# Mutating a nanobody against an actinomycete protein

The target was a pyridoxamine 5'-phosphate oxidase N-terminal domain-containing protein from Actinomycetes.

Target sequence: MKTFDEGAARAFLAEPHVGVLAVAADGGPPAATPLWYVAEDDGTVWLVTSPTTRKARLLPGSGAATLVVHTVSPRTRFVSVDLELTDRSPATAQESRAIASRYLSGDALEGYLQFAQDHLGEEERFTFTPTRYRFADLTM

Starting nanobody, numbered sequentially along the chain: QVQLQESGGGLVQPGGSLRLSCAASGTTLSLNTTGWYRQAPGKERELVASILPGGPTYYAESVEGRFTISRDNVKNTLYLQMNSLKPEDTAMYYCRDWATKSWGQGTQVTVSS

In silico complex, binder last:
């Protein structure tokens, strides 16, 4: 197992893997859900979610979250990044398209965007600054 | 050619359960946004539940906690588990694939005492 390398961690986050965002709860299990995210070149991480979700309700009070992203193929890699919440704003259609375009293309992308326009309504963008990376790249 | 085929509807008493299936060919459900709509006589189709690529799910408020959408990627089949059924759940249920803009033929669910 190699030592942590922030550059390698950020490169892995820039790849469009599905992440799990964990948000602490007071007196119970955390909110932990798979989701899409964007990691910007300057280190900023952001995501879009409905304000009625448990994670969205917990984030303002917590001010922090952990994002975990991993793959098992072609080899096992994971990053765990601690995040500080720095902004919360209404999501724009451009932001919704930008995040979906990381993960989908073609008919799947356009189908998702139509679904989102028709059914997901008022989503919010949550923006974070990373405070700590933990990265592993397990060579066989 | 895309085909979506629903099954599993029927007559059930209030409080009962049904599991709907939607078998797909000509499309890969796991890559697409897919879901279930329902339409009662004289009403517009309404979204019941959906599942996105990667697994996030969404439910209409009227069914949350009672219905569960899921997908079997090996069988290329979408499911709707419906528990605690009520008379207002009576409708024709349709499978939808947003990527191909495809609908199934529908399966009737009737909840009556």
């Amino acid at each position: 197992m190699k030592t942590f390398d922030e550059g390698a961690a950020r490169a892995f986050l820039a790849e469009p893997h599905v992440g799990v965002l964990a948000v602490a709860a007071d007196g119970g299990p955390p909110a932990a859900t798979p989701l899409w995210y964007v990691a910007e070149d300057d280190g900023t991480v952001w995501l879009v979610t409905s304000p009625t979700t448990r994670k969205a309700r917990l984030l303002p009070g917590s001010g922090a979250a952990t994002l975990v992203v991993h793959t098992v193929s072609p080899r096992t890699r994971f990053v765990s990044v601690d995040l500080e919440l720095t902004d919360r704003s209404p999501a724009t259609a451009q932001e919704s398209r930008a995040i979906a375009s990381r993960y989908l293309s073609g008919d799947a992308l356009e189908g998702y965007l139509q679904f989102a326009q028709d059914h997901l309504g008022e989503e919010e963008r949550f923006t974070f600054t990373p405070t700590r990376y933990r990265f592993a790249d397990l060579t066989m | 050619q895309v085909q979506l085929q629903e099954s599993g509807g029927g007559l059930v008493q209030p409080g009962g359960s049904l599991r709907l299936s939607c078998a797909a060919s000509g499309t890969t459900l796991s890559l697409n946004t897919t879901g279930w709509y329902r339409q009662a006589p004289g009403k517009e189709r309404e979204l019941v539940a959906s599942i996105l690529p990667g697994g996030p799910t969404y439910y209409a408020e009227s069914v949350e906690g009672r219905f569960t959408i899921s997908r079997d990627n090996v069988k290329n089949t979408l499911y709707l588990q419906m528990n605690s059924l009520k008379p207002e759940d009576t409708a024709m249920y349709y499978c939808r694939d947003w990527a191909t803009k495809s609908w199934g033929q529908g399966t009737q669910v009737t909840v009556s005492s």

All structures and binding outcomes described here are computational predictions, and none was measured.

1. The first round made P56M in CDR2 of the nanobody, where Pro56 only grazed target Pro34. The mutant was predicted to bind more tightly and became the reference. Met56 lay against target Pro34, Leu35 and Trp36, and nanobody Leu52 now reached Trp36 as well. A long, flexible, nonpolar side chain probably covered a hydrophobic patch that the compact proline ring could not reach.

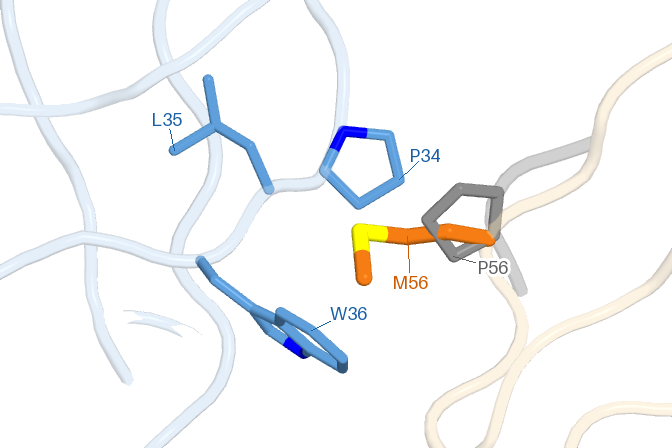
P56M beside target Pro34, Leu35 and Trp36, with the old side chain in gray, the new one in orange and target residues in blue. Throughout, dashed lines are the polar contacts of just the one model drawn; the text follows the consensus of the predictions, so the two can differ.

2. T33I, Y58F and A99M were introduced together, one in each CDR. In the reference, Thr33 rested on target Phe115, Tyr58 on target Leu120 and Ala99 on target Asp107. Predicted binding was greatly reduced, and the mutations were dropped. The complex could not be modelled with confidence, leaving no contacts to inspect. All three changes added nonpolar character, but this round could not show which of them did the damage.

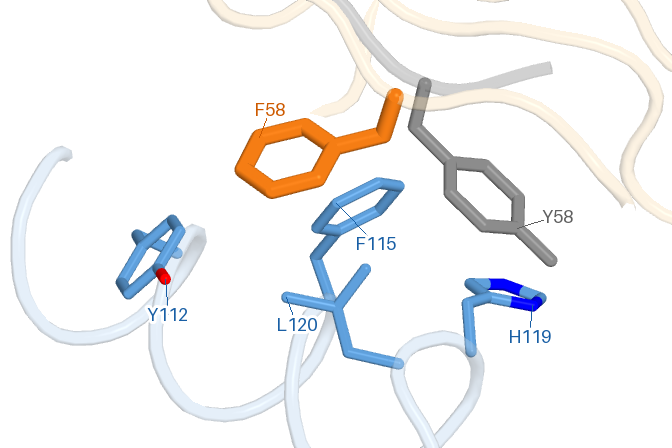
Y58F with target Tyr112, Phe115, His119 and Leu120.

3. This round combined T28I in CDR1 with M56P and Y58N in CDR2. Thr28 had no consistent contact with the target, Met56 covered target Pro34, Leu35 and Trp36, and Tyr58 met target Leu120. The variant was predicted to bind more weakly and was not kept. Ile28 stayed clear of the interface, while Pro56 and Asn58 only brushed Pro34 and Leu120, respectively. Nanobody Leu52 also lost target Trp36. Restoring the proline undid the packing gained in round 1, and the shorter side chain at 58 may have added to the loss.

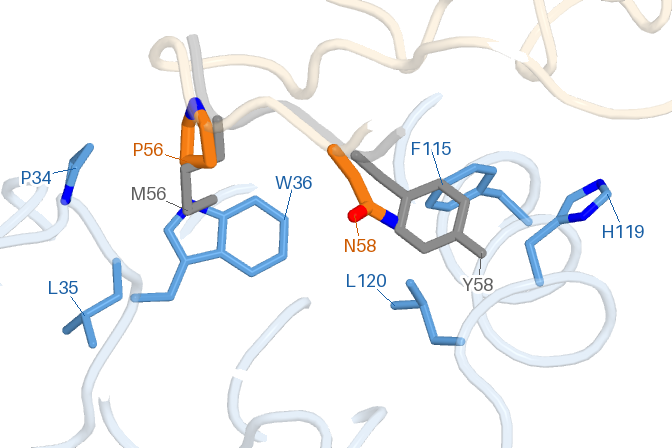
M56P and Y58N with target Pro34, Leu35, Trp36, Phe115, His119 and Leu120.

4. T33I was next tested alone, at the CDR1 position that sat against target Phe115. Predicted binding was essentially unchanged, so the reference kept its threonine. Ile33 held on to Phe115 and extended to target Tyr112, an added contact that brought no clear gain. Both residues are branched at the beta carbon, and the site seemed to accept either. The loss in round 2 therefore probably involved Y58F, A99M or the combination, rather than T33I by itself.

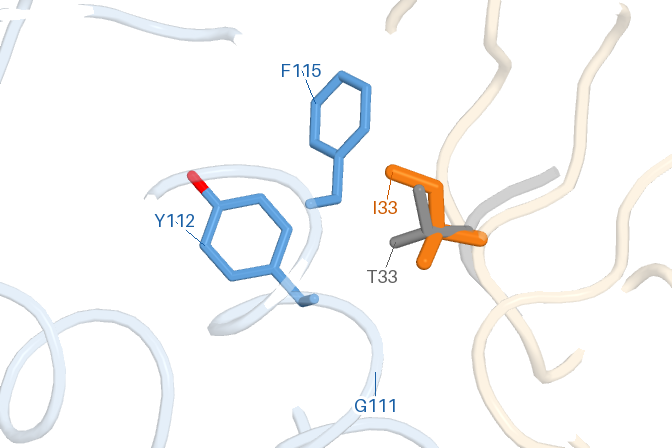
T33I with target Gly111, Tyr112 and Phe115.

5. M56P and Y58N returned, this time with N32Y in CDR1. Asn32 made only glancing contact with target Ala108, while Met56 lay on the target's Pro34–Trp36 stretch and Tyr58 on its Leu120. The predicted effect was strongly negative, and the reference stood. No reliable binding mode emerged. The same CDR2 pair had been less damaging alongside T28I in round 3, which cast suspicion on the aromatic ring at 32, at least in this weakened background.

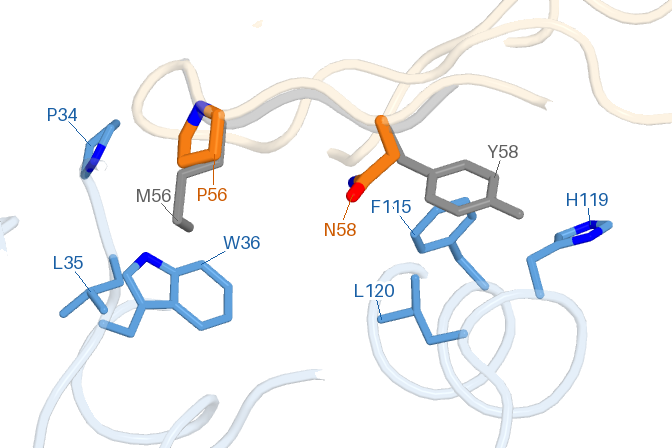
M56P and Y58N, superimposed on the reference pose, with target Pro34, Leu35, Trp36, Phe115, His119 and Leu120.

6. Three CDR2 mutations came together: L52Y, P53W and M56I. Leu52 had been touching target Trp36 and Tyr112, Pro53 target Leu104, and Met56 target Pro34, Leu35 and Trp36. The set was predicted to be highly deleterious and was discarded. The nanobody no longer had a well-defined position on the target. Adjacent aromatic rings may have overfilled the space at 52 and 53, and the loop also lost its proline and the reach of its methionine, but these effects could not be separated.

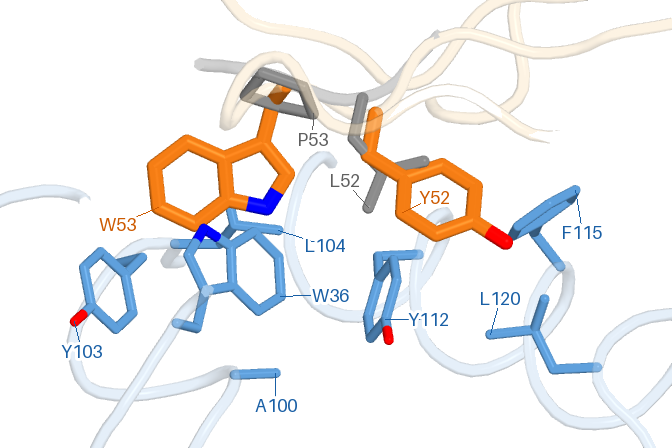
L52Y and P53W, overlaid on the reference pose, with target residues including Trp36, Tyr103, Leu104, Tyr112 and Phe115.

7. P53V in CDR2 was combined with W98Y and A99S in CDR3. Pro53 sat on target Leu104, Trp98 lay over target Gly111 and Phe115, and Ala99 was against target Asp107. Predicted binding was reduced, and none of the three was retained. Val53 and Ser99 kept their predecessors' partners. Tyr98 did too, and it added packing on target Gln114 and a hydrogen bond to target His119, while nanobody Leu52 slipped off target Trp36. The contacts did not fully explain the result, although the new hydrogen bond evidently did not rescue the combination.

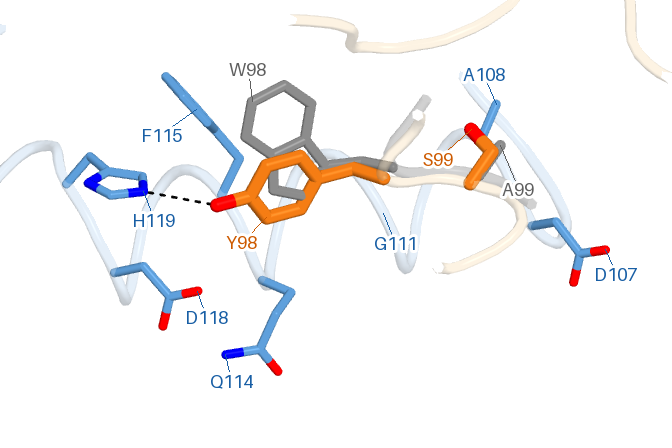
W98Y and A99S with target residues including Asp107, Gly111, Gln114, Phe115 and His119.

8. The single mutation N32W replaced the CDR1 asparagine that skimmed target Ala108. This nanobody was predicted to bind far more weakly, so Asn32 stayed. No dependable model of the complex was obtained. Together with N32Y in round 5, this suggested that position 32 could not take a bulky aromatic group, either for lack of room near the start of the target helix or because the asparagine helped shape CDR1. A light contact did not necessarily mean there was space to fill.

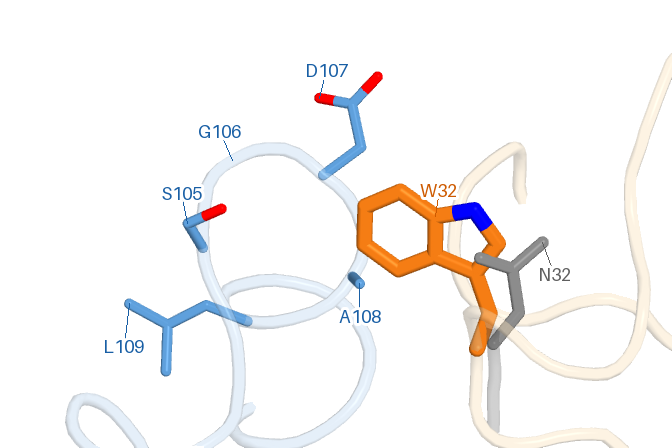
N32W, placed on the reference pose, with target Ser105, Gly106, Asp107, Ala108 and Leu109.

9. L52E, G54F and Y58E were all in CDR2. Leu52 bridged target Trp36 and Tyr112, Gly54 was only just in reach of target Val18, and Tyr58 leaned on target Leu120. Predicted binding fell sharply, and the variant was set aside. Its placement on the target was too uncertain to give contacts. Putting carboxylates against aromatic and aliphatic side chains would cost desolvation with no positive charge to compensate, which is a plausible cause, although the phenylalanine could also have disturbed the loop.

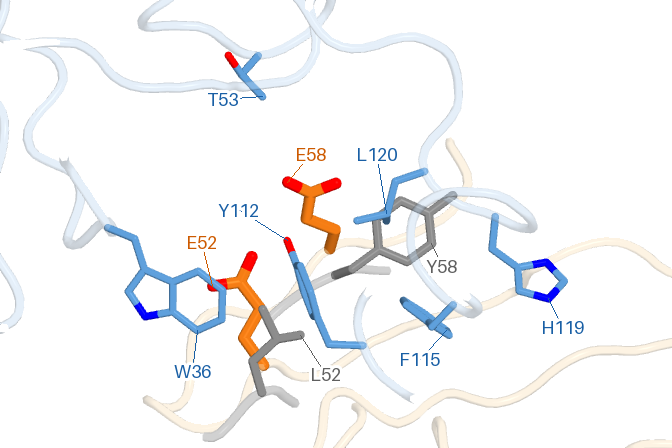
Y58E and L52E with target residues including Trp36, Tyr112, Phe115, His119 and Leu120.

10. M56W changed only the CDR2 methionine that covered target Pro34, Leu35 and Trp36. It was predicted to be about neutral, and Met56 remained in the reference. Trp56 packed against Pro34 and Trp36 and formed a hydrogen bond to the Pro34 backbone. It gave up Leu35, however, and nanobody Leu52 lost its contact with target Trp36. The gains and losses appeared to cancel, and this position had room for a large ring as well as a flexible chain.

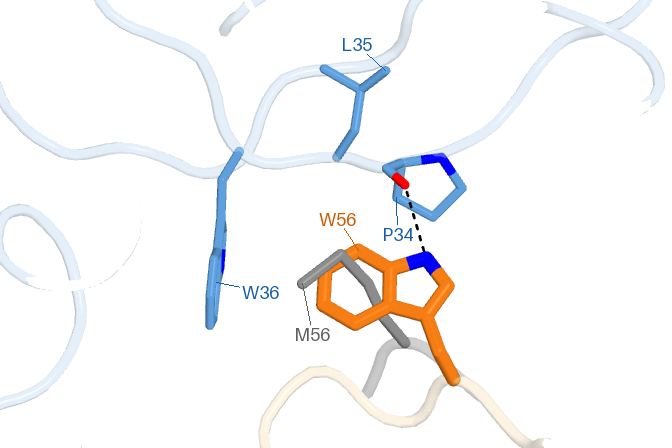
M56W with target Pro34, Leu35 and Trp36.

11. S50E altered the serine at the base of CDR2, which sat against target Phe115. The predicted effect was large and negative, and the mutation was rejected. The model gave no trustworthy arrangement of the two proteins. Nanobody Thr33, Leu47 and Trp98 also gathered around Phe115 in the starting complex, so Ser50 probably lined a snug pocket for that ring. Glutamate would have brought both extra length and a buried charge into it.

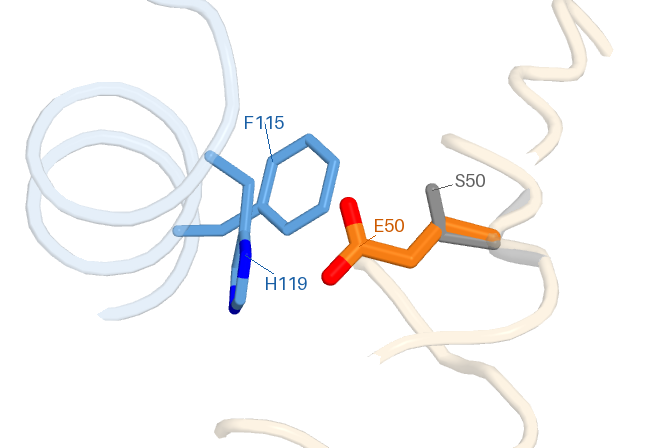
S50E, superimposed on the reference pose, with target Phe115 and His119.

12. A99D was made alone in CDR3, where the alanine touched target Asp107. The mutant was predicted to bind much more weakly and was not carried forward. Its binding mode could not be assigned with confidence. Repulsion between the new carboxylate and Asp107 was the likeliest explanation. Serine at 99 had been compatible with a defined complex in round 7, whereas methionine was part of the large loss in round 2, so both charge and size may have mattered here.

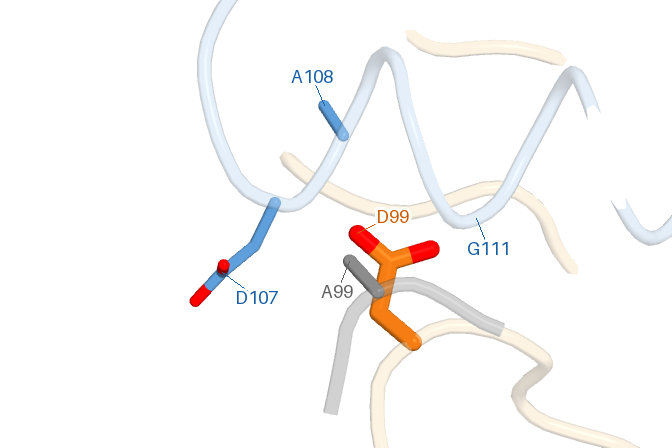
A99D with target Asp107, Ala108 and Gly111.

13. G54I and Y58A in CDR2 were joined by W98V in CDR3. Gly54 had grazed target Val18, Tyr58 had contacted target Leu120, and Trp98 had covered target Gly111 and Phe115. The combination was predicted to be deleterious, leaving the reference as it was. Ile54 reached target Val18, Leu35 and Trp36, and Val98 kept Gly111 and Phe115, but Ala58 had no lasting contact. CDR2 also rearranged: Pro53 took over target Trp36 and Tyr112 from Leu52, and Met56 lost Trp36. The new packing seemed to displace existing contacts, while two aromatic side chains had been cut back.

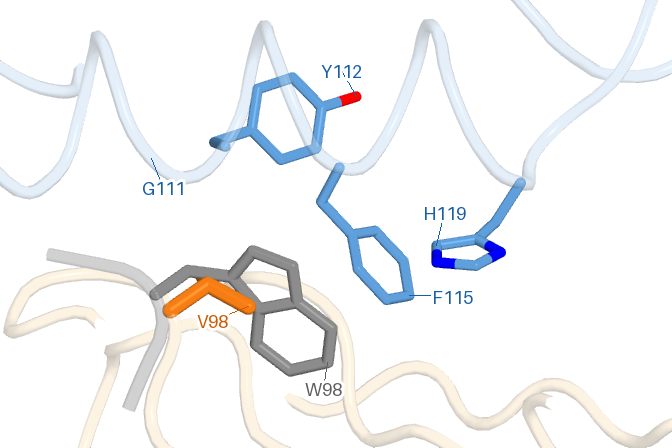
W98V with target Gly111, Tyr112, Phe115 and His119.

14. This round brought together S50M and P53M in CDR2 and W98L in CDR3. Ser50 contacted target Phe115, Pro53 target Leu104, and Trp98 target Gly111 and Phe115. Predicted binding was severely reduced, and the mutations were abandoned. No convincing complex was found. Methionine at 50 may have crowded Phe115, as glutamate may have done in round 11, but the lost proline and tryptophan could also have been responsible.

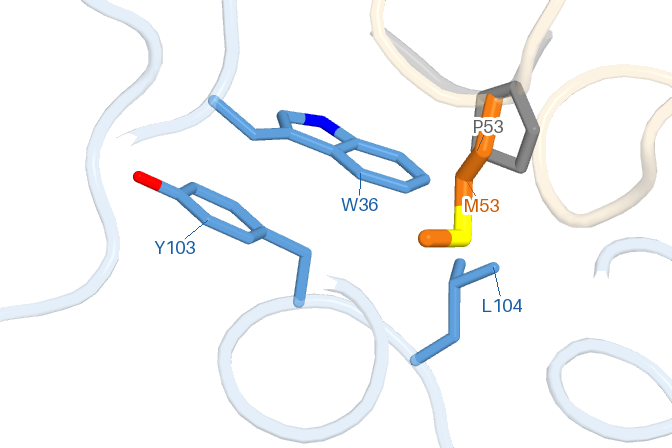
P53M, overlaid on the reference pose, with target Trp36, Tyr103 and Leu104.

15. Y58D was tested by itself, replacing the CDR2 ring that rested on target Leu120. The predicted effect was negative, so Tyr58 was kept. Asp58 made no persistent contact with the target, and nanobody Leu52 again lost target Trp36. A short, charged side chain was probably unable to replace the ring's packing against leucine. This isolated result agreed with the lost or faint contacts of alanine and asparagine at 58 in earlier combinations.

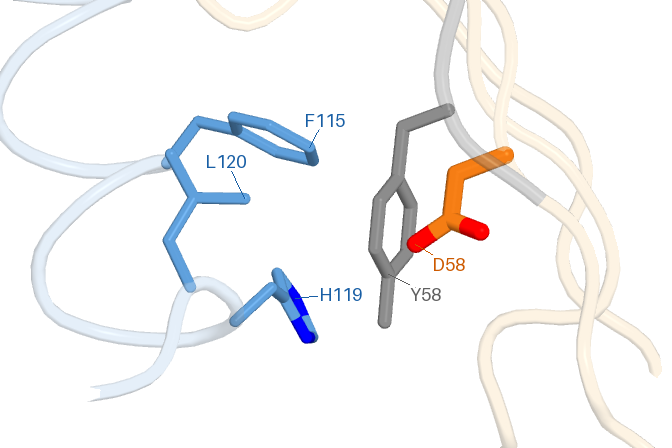
Y58D with target Phe115, His119 and Leu120.

16. S50L and M56L in CDR2 were combined with W98I in CDR3. Ser50 had touched target Phe115, Met56 the target's Pro34–Trp36 stretch, and Trp98 target Gly111 and Phe115. The variant was predicted to bind far more weakly and did not replace the reference. Its docking was too uncertain to interpret. Every enlargement of Ser50, whether charged or nonpolar, had now accompanied a large loss, which suggested a size limit, although only glutamate had been tested alone.

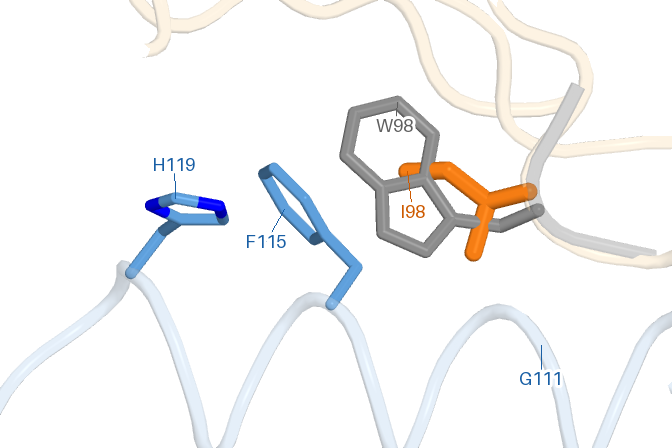
W98I, placed on the reference pose, with target Gly111, Phe115 and His119.

17. L31D in CDR1 was combined with L52I and G55P in CDR2. Leu31 only brushed target Ala108, Leu52 lay against target Trp36 and Tyr112, and Gly55 had no regular contact. Predicted binding was improved, and this variant became the reference. Ile52 kept Trp36 and Tyr112 and added target Phe115. Asp31 lightly touched target Leu104 and Ala108, and Pro55 grazed target Pro34. The backbone of nanobody Pro53 also gained a hydrogen bond to target Trp36. Isoleucine's branching may have suited the aromatic cluster, and proline may have stiffened CDR2 in a favorable shape, but no mutation was tested alone to apportion the gain.

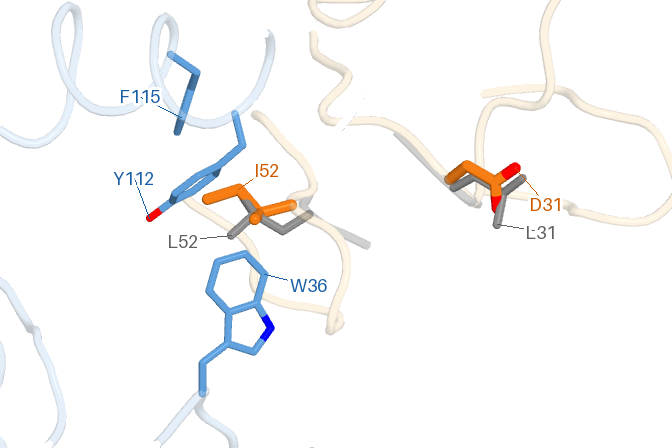
L52I and L31D with target Trp36, Tyr112 and Phe115.

The best design overall came from round 17 and carried L31D, L52I, G55P and P56M. It was predicted to bind much more tightly than the starting nanobody, and its interface was modelled with confidence.

Final sequence: QVQLQESGGGLVQPGGSLRLSCAASGTTLSDNTTGWYRQAPGKERELVASIIPGPMTYYAESVEGRFTISRDNVKNTLYLQMNSLKPEDTAMYYCRDWATKSWGQGTQVTVSS

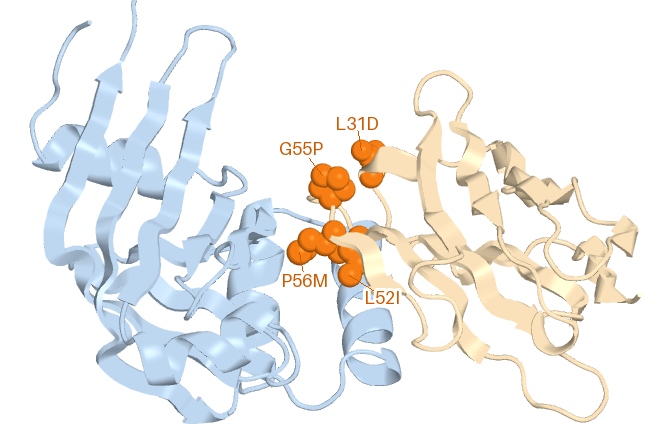
The whole final complex, with the target in pale blue, the nanobody in pale orange and the side chains that differ from the start as orange spheres.

The predictions favored a binder that enclosed target Phe115 and extended its nonpolar packing to target Trp36 and Tyr112. In the final model, nanobody Thr33, Leu47, Ser50, Ile52, Tyr58 and Trp98 surrounded Phe115. Framework Tyr37 packed against target His119 and hydrogen-bonded to it, with Leu47 alongside, although neither framework position was varied.

In CDR2, the predictions favored a small residue at 50, a branched aliphatic at 52 and a large, mostly nonpolar side chain at 56 against target Trp36, where methionine and tryptophan did about equally well. Pro53 on target Leu104, Tyr58 on target Leu120 and Trp98 over target Gly111 were best retained, though 53 and 98 were only ever changed in combinations. Pro55 and Asp31 were part of the best design without being shown to help individually. Position 33 accepted threonine or isoleucine, and a small, uncharged residue suited 99.

The predictions disfavored aromatic bulk at nanobody position 32, larger side chains at 50, short replacements for Tyr58, and acidic groups facing the target's hydrophobic patch or its Asp107. Extra contacts and hydrogen bonds did not reliably improve predicted binding, particularly when the packing of position 52 on target Trp36 was lost along the way.